# A minibinder against a cupin domain, mutant by mutant

The starting design is a helical minibinder of 79 residues that sits across strands, loops and a helical patch of its target, an (S)-ureidoglycine aminohydrolase cupin domain-containing protein from Pseudomonadota. All structures and binding effects here are predicted, not measured.

Target: MTTPISFNAAGPQGWAGTDNVAQPTAELIEGNPVGLDHAYFTRPEAGVRAGIWRSEAYTEFYESYPCDEFMCVLSGSVTIESDSFSQTYRQGDAFLIPKGFRGFWRQTEAMQKYYVIIE

Starting design: MKSLEDARNVLWYMIVGTREDYEEALKLLEKNGMDVEERYKKDYSLRKEFFKAIKKFLRENVSPEDFEKLKERFPGILR

The predicted pose of the binder on its target:
Amino acid sequence: MTTPISFNAAGPQGWAGTDNVAQPTAELIEGNPVGLDHAYFTRPEAGVRAGIWRSEAYTEFYESYPCDEFMCVLSGSVTIESDSFSQTYRQGDAFLIPKGFRGFWRQTEAMQKYYVIIE
Amino acid sequence: MKSLEDARNVLWYMIVGTREDYEEALKLLEKNGMDVEERYKKDYSLRKEFFKAIKKFLRENVSPEDFEKLKERFPGILR
Repeated sequence: MTTPISFNAAGPQGWAGTDNVAQPTAELIEGNPVGLDHAYFTRPEAGVRAGIWRSEAYTEFYESYPCDEFMCVLSGSVTIESDSFSQTYRQGDAFLIPKGFRGFWRQTEAMQKYYVIIE
Repeated sequence: MKSLEDARNVLWYMIVGTREDYEEALKLLEKNGMDVEERYKKDYSLRKEFFKAIKKFLRENVSPEDFEKLKERFPGILR
């Protein structure tokens, strides 16, 4: 039987370590995206993954964002930028980067988010 | 690689990109006959380079019809 899954803004128990958390399909422009990514929910066959993520500052460029991704900023900020769009999202803000988006992730400070990735 | 679903799963795991997902992609690729270089098995930091090798493997080992389906599911990734 399944139960609801709680997300925790402090992260999971034993939440430690330093991985590179950059999007593997993106071009790293500046900085070093060191942080952690933890999935609270994964259903690969349905193309869904949800969890918590954090990283030090960095900038990357997407030629085409690979999946839809909903995000809720828990701390810090990020600016999403393209030729026709620029918006900074801060603690408490929510946004979605749609599949196919071409543009920049500009993060000038450490940031943490909940996310849901949808194929 | 004979299964479109295995190929799609490899792409999904590489796109979401965590260390655990990388290990899942490795399992599927080896199951499907890719001769994965030891350096990619040992060093997660090489995952972008490995992803290029994976794209080549998929282009060479799935049908043209299935490859077009994969391109539709992940636009801009298999160019």

The binder's first helix lays R8, W12, Y13, I15 and V16 along a surface that includes target P44, R49, P66, I117 and E119. Binder R47, K48 and F51, in the fourth helix, meet the target loop from N20 to A26. Near the binder's C-terminus, R73, F74, P75 and I77 reach target T25, S64, P66, K99 and E119. Each mutant is made from the running best, initially this design, and compared with it.

## The first helix and the salt bridges

Binder W12, in the first helix, rests against target P44, G47, V48, R49, C67, I117 and E119. Does W12->E improve predicted binding?

No, it falls sharply, and the binder can no longer be placed reliably on the target. Glutamate probably cannot replace the broad indole ring, and it brings a negative charge near target E119.

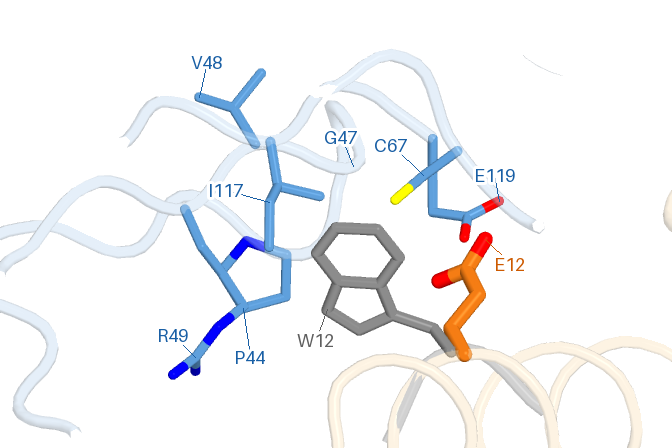
W12->E is shown with the old side chain gray, the new one orange and target residues, including P44, R49 and E119, blue. Dashes in these pictures mark polar contacts in a single prediction; the discussion ignores those that don't recur across predictions.

Compared with the running best, does W12->K, which replaces the same ring between target P44 and I117, have better predicted binding?

No, it declines steeply, again without a dependable binding position. Since both charges fare badly, the likely problem is the loss of a large, mostly nonpolar surface.

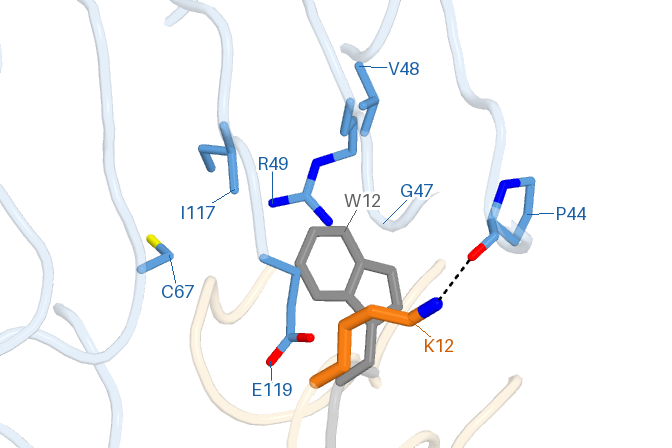
W12->K is shown among target P44, V48, I117 and E119.

Binder R8, also in the first helix, hydrogen-bonds to the backbone of target P44 and forms a salt bridge with target E119. Should R8->N bind worse than the running best?

Yes, it is expected to bind far worse, and its placement is uncertain. Asparagine can form hydrogen bonds, but it is neutral and probably too short to link these target residues.

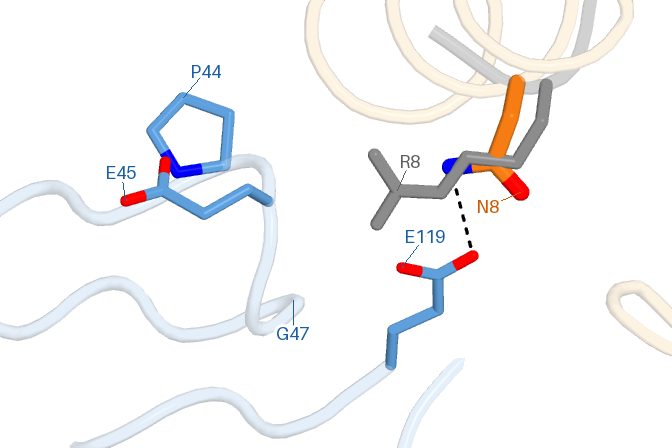
R8->N appears beside target P44, E45, G47 and E119.

Binder R73, in the fifth helix, also pairs with target E119, while its backbone hydrogen-bonds to target K99. How does R73->A affect the computed favorability of binding?

It is essentially unaffected, and R73 stays. Alanine keeps the backbone bond and gives up the salt bridge, suggesting that this charge pair adds little.

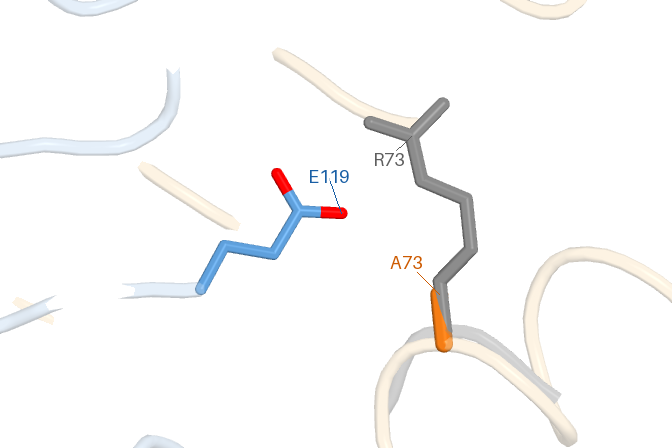
R73->A is drawn with target E119.

Does R8->V, replacing the arginine that links target P44 and E119, strengthen predicted binding?

No, it drops a long way, and no clear arrangement of the complex emerges. Valine's short, nonpolar side chain can supply neither the hydrogen bond nor the salt bridge, which plausibly explains the loss.

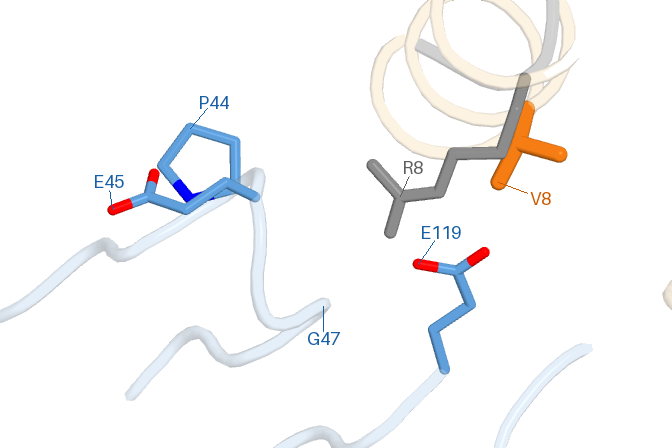
R8->V is shown near target P44, E45, G47 and E119.

Binder R19, in the second helix, forms a salt bridge with target D19. Does R19->Y improve on the running best?

No, predicted binding is on a par, so R19 remains. Tyrosine finds no lasting contact. Elsewhere, target R49 loses touch with binder W12 but bonds to the backbone of binder V16, and binder R47 settles against target N20. The salt bridge may be dispensable, or these shifts may offset its loss.

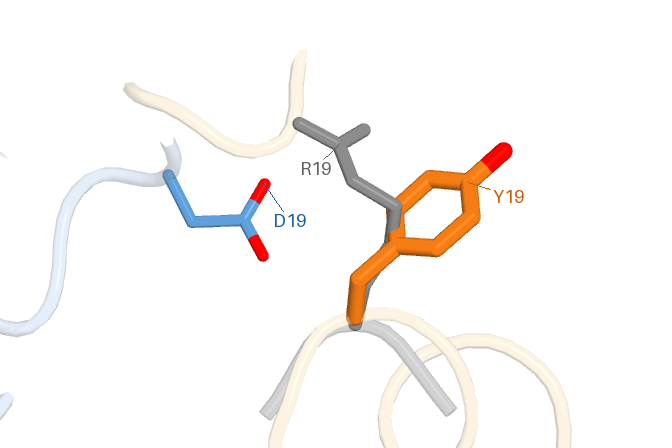
R19->Y appears with target D19.

Should R8->E, which reverses the charge facing target E119 and the backbone of target P44, weaken binding?

Yes, predicted binding is far weaker, with no trustworthy placement. Repulsion from target E119 may contribute, but neutral asparagine and valine also do badly, so the common cause is more likely the loss of arginine's reach and positive charge.

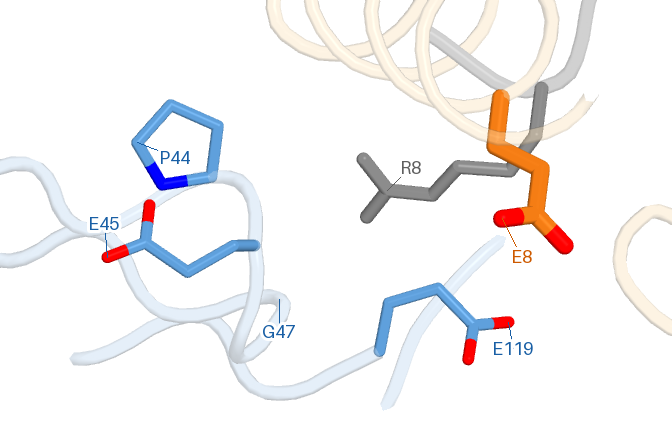
R8->E is drawn beside target P44, E45, G47 and E119.

## The surface around target R49

Binder T18, in the loop after the first helix, leans on target D37. What does T18->S do to the computed favorability of binding?

It goes up, and this mutant becomes the running best. Serine still touches target D37 and adds a hydrogen bond to target R49. The backbone of binder V16 also bonds to that arginine, and binder I15 reaches target T25. Removing threonine's methyl group may let the loop settle with its hydroxyl better placed.

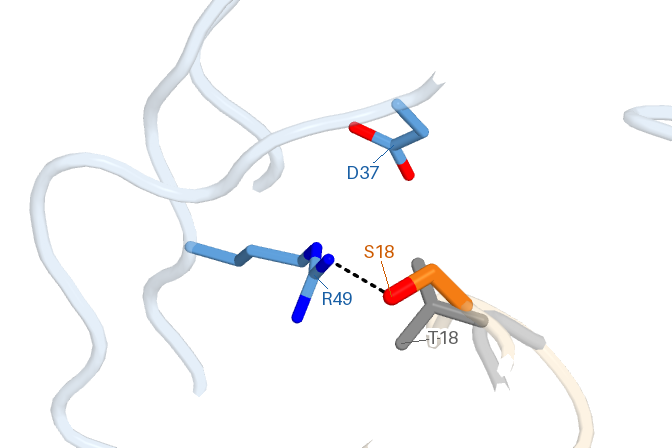
T18->S is shown with target D37 and R49.

Binder W12 now lies against target P44, G47, V48, C67, I117 and E119. Does W12->Y make the binder bind better?

No, predicted binding goes down sharply. Tyrosine keeps contact with target P44, G47 and E119 and hydrogen-bonds to the backbone of target V48, but no longer covers target C67 or I117. The new bond apparently cannot make up for the smaller ring.

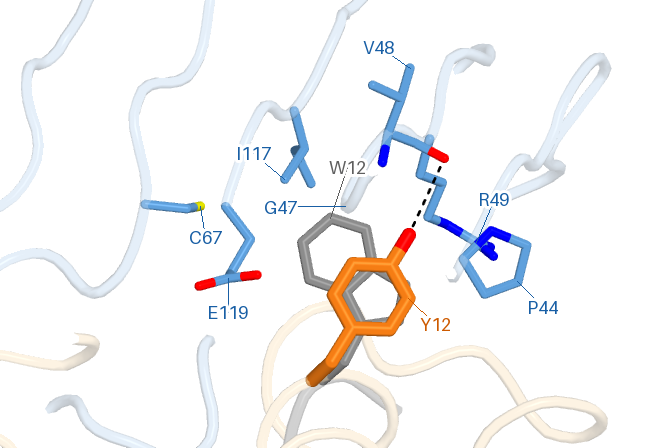
W12->Y appears among target P44, V48, C67, I117 and E119.

## Around target P66 and E119

Binder I77, in the C-terminal loop, touches target T25 and P66. Compared with the running best, does I77->Y have improved binding?

No, predicted binding declines. Tyrosine retains those contacts and hydrogen-bonds to target T25 and the backbone of target S64. However, binder I15 parts from target T25, and binder F74 from target E119. The larger side chain may gain its bonds at its neighbors' expense.

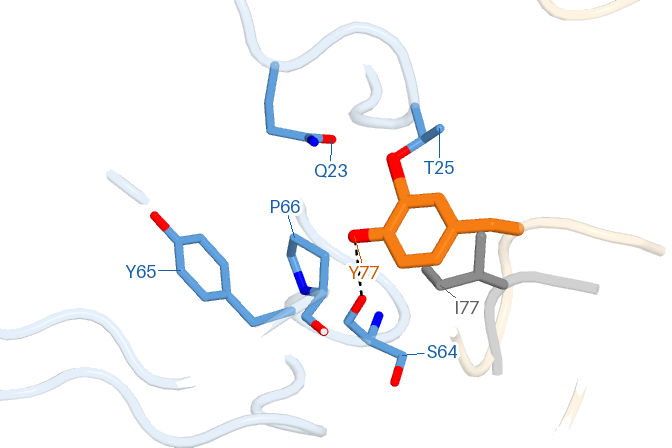
I77->Y is drawn with target Q23, T25, S64, Y65 and P66.

In the same loop, binder F74 rests against target E119. Should F74->Y bind worse than the running best?

No, it is expected to bind better, and the running best now carries T18->S + F74->Y. The ring stays against target E119 and the residue gains a hydrogen bond to it, although binder W12 loses contact with target C67. A hydroxyl is a natural partner for a carboxylate, which probably explains the gain.

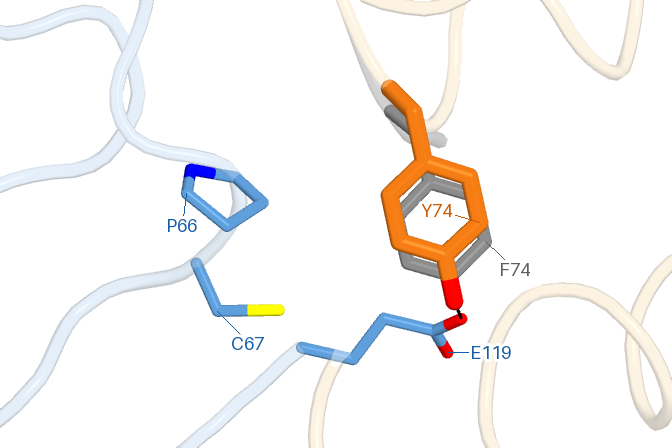
F74->Y is shown beside target P66, C67 and E119.

Binder I15, in the first helix, nestles against target T25 and P66. How does I15->F affect the computed favorability of binding?

It goes down. Phenylalanine keeps these partners, its backbone bonds to target Q23, and other contacts appear nearby, but the bond from binder V16's backbone to target R49 disappears. The bulky ring may nudge the end of the helix out of position.

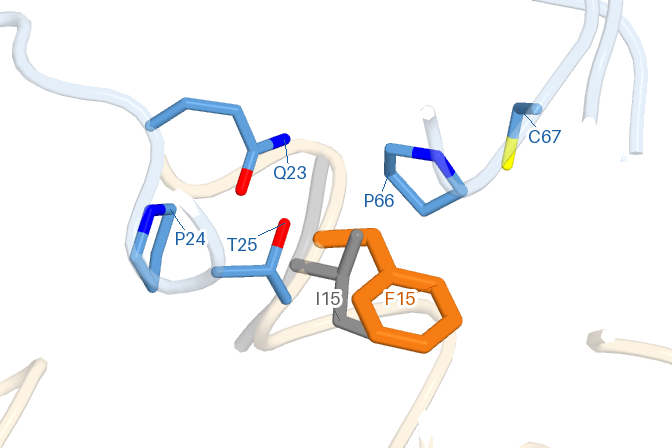
I15->F appears with target Q23, P24, T25, P66 and C67.

## The patch at target P44

Binder W12 currently spans target P44, G47, V48, R49, I117 and E119. Does W12->L raise predicted affinity?

No, it lowers it greatly, leaving the binder without a reliable position. Hydrophobic character alone seems insufficient, since leucine lacks the width and flatness of tryptophan.

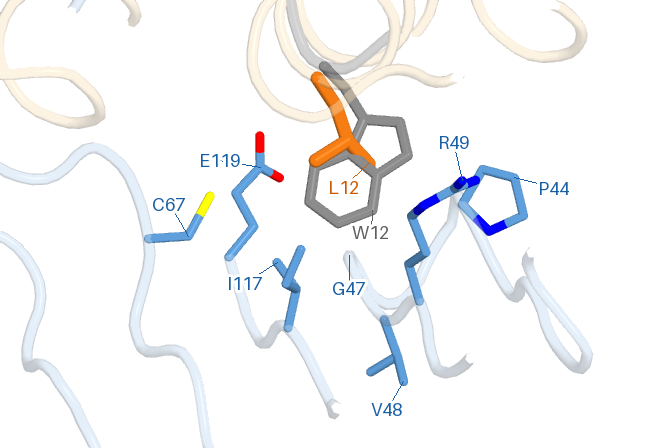
W12->L is shown among target P44, R49, I117 and E119.

Binder N9, in the first helix, has no consistent contact with the target. Does N9->L improve on the running best?

Yes, predicted binding improves, and the mutation joins T18->S + F74->Y in the running best. Leucine lies against target P44, while binder R8 fits more closely against target E119 and binder I77 reaches target S64. Proline's nonpolar ring likely suits leucine better than it suits a polar amide.

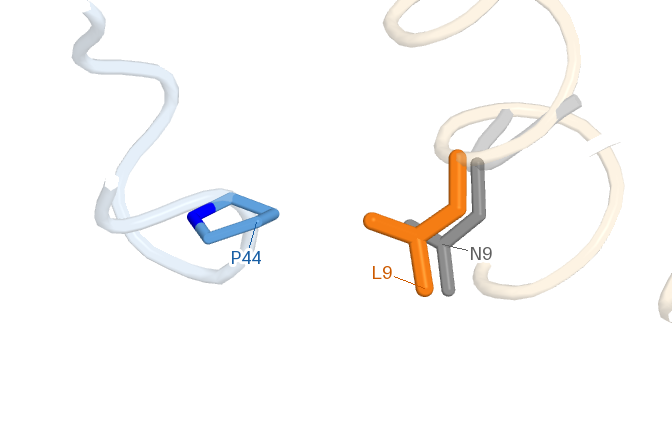
N9->L is drawn with target P44.

## The loop at target D19

Binder Y44, in a loop before the fourth helix, leans against target D19. Should Y44->K bind worse than the running best?

Yes, it is predicted to bind worse. Despite their opposite charges, lysine only grazes target D19. A backbone hydrogen bond from binder I15 to target Q23, present in the running best, is also lost. A flexible chain seems a poor substitute for the ring's firm surface.

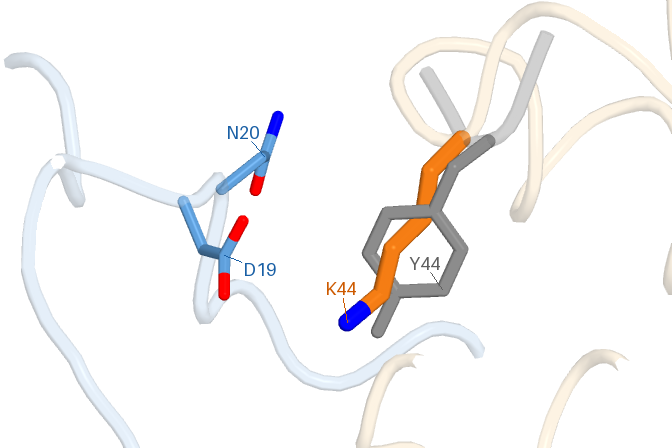
Y44->K appears beside target D19 and N20.

How does Y44->V, replacing that same ring at target D19, affect the computed favorability of binding?

It decreases. Valine makes no sustained contact, and the hydrogen bonds from binder I15 to target Q23 and from binder R47 to the side chain of target N20 disappear. Together with the lysine result, this suggests that tyrosine helps seat the binder along this target loop.

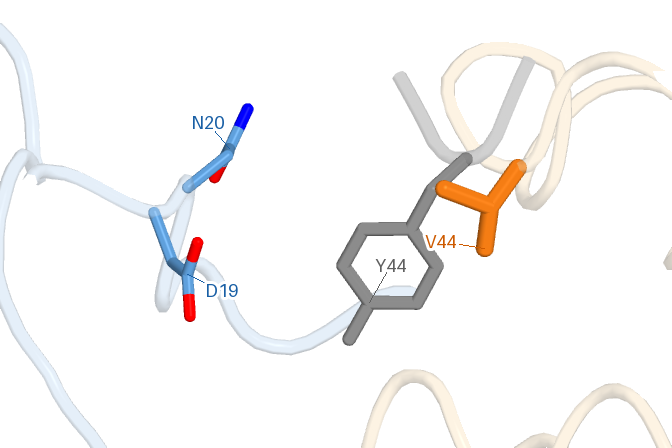
Y44->V is shown with target D19 and N20.

## The end of the first helix

Binder G17, just past the first helix, only brushes target R49. Does G17->S make the binder bind better?

No, predicted binding goes down. Serine finds no stable partner, and binder V16 loses its backbone bond to target R49. Glycine allows backbone angles that other residues resist, so it may be shaping the turn that presents this bond.

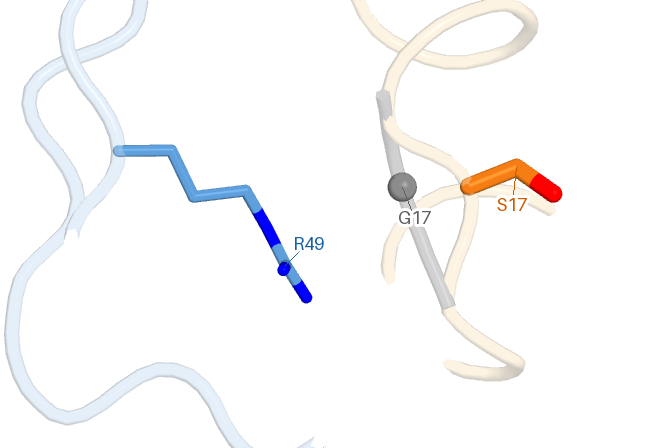
G17->S is drawn near target R49.

Binder W12 still contacts target P44, G47, V48, R49, I117 and E119. With binder L9 and Y74 now present, does W12->Y improve on the running best?

No, predicted binding again declines steeply. Tyrosine touches target P44, G47, V48 and E119, bonding to the backbone of V48 and, through its own backbone, to E119. It misses target R49 and I117, so incomplete coverage of the strands remains the likely cause.

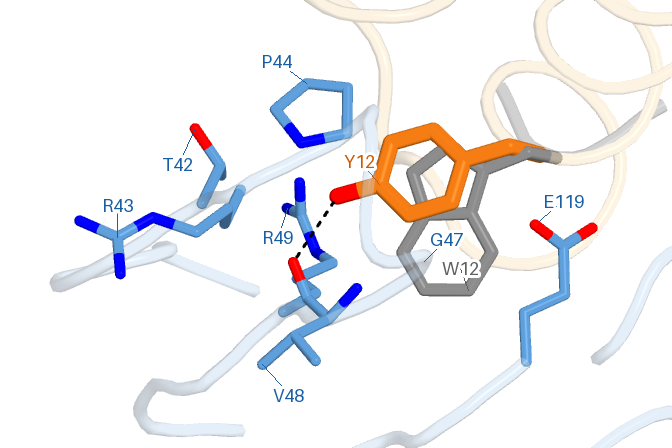
W12->Y appears among target P44, G47, V48, R49 and E119.

Binder I15 sits against target T25 and P66, with its backbone bonded to target Q23. Should I15->N bind worse than the running best?

Yes, it is expected to bind far worse. Asparagine keeps the bond to target Q23, touches target P66 and bonds to its backbone, but leaves target T25. Hydrogen bonds from binder V16 to target R49 and from binder R47 to the backbone of target N20 also vanish. Considered alongside phenylalanine, this points to a site suited to a medium-sized, nonpolar side chain.

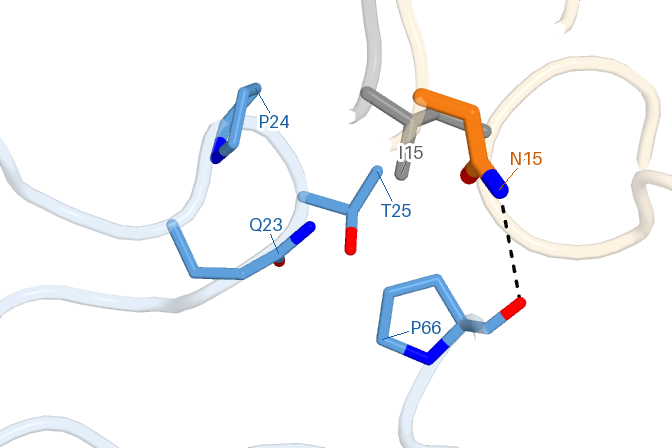
I15->N is shown with target Q23, P24, T25 and P66.

## The whole interface

The best design of the series carries N9->L + T18->S + F74->Y. It is predicted to bind far better than the starting design, and its interface is modelled with confidence.

Final design: MKSLEDARLVLWYMIVGSREDYEEALKLLEKNGMDVEERYKKDYSLRKEFFKAIKKFLRENVSPEDFEKLKERYPGILR

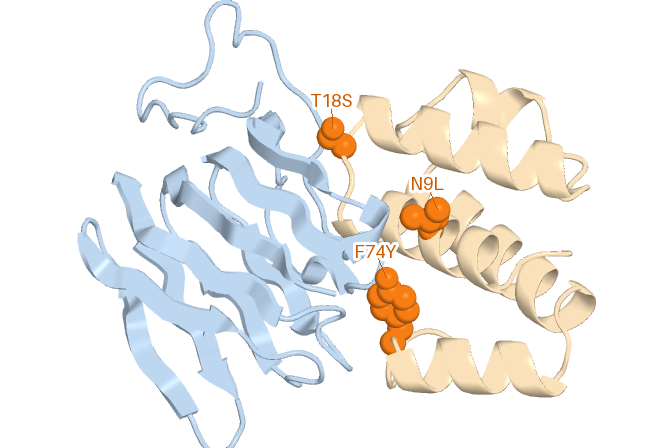
The final complex is shown with the target pale blue, the binder pale orange and the side chains that differ from the start as orange spheres.

The predictions favor an interface carried by the binder's first helix. Position 12 calls for tryptophan, covering the surface from target P44 to I117. Position 8 calls for arginine, linking the backbone of target P44 to target E119. Isoleucine at 15 fits target T25 and P66, and leucine at 9 extends the nonpolar contact with target P44.

Around this core, the predictions favor serine at binder position 18 and tyrosine at 74, whose hydroxyls can bond to target R49 and E119, respectively. They also favor keeping binder G17 in the turn, Y44 against target D19 and I77 against target P66. Binder R19 and R73 look more tolerant, though each is judged from a single substitution.

The changes to avoid, by these predictions, are smaller or charged residues at binder position 12, neutral or acidic ones at 8, a polar residue at 15, bulky rings at 15 or 77, and loss of the ring at 44. A new hydrogen bond appears to help this interface when the surrounding fit is largely preserved, and to count for little when that fit is disturbed.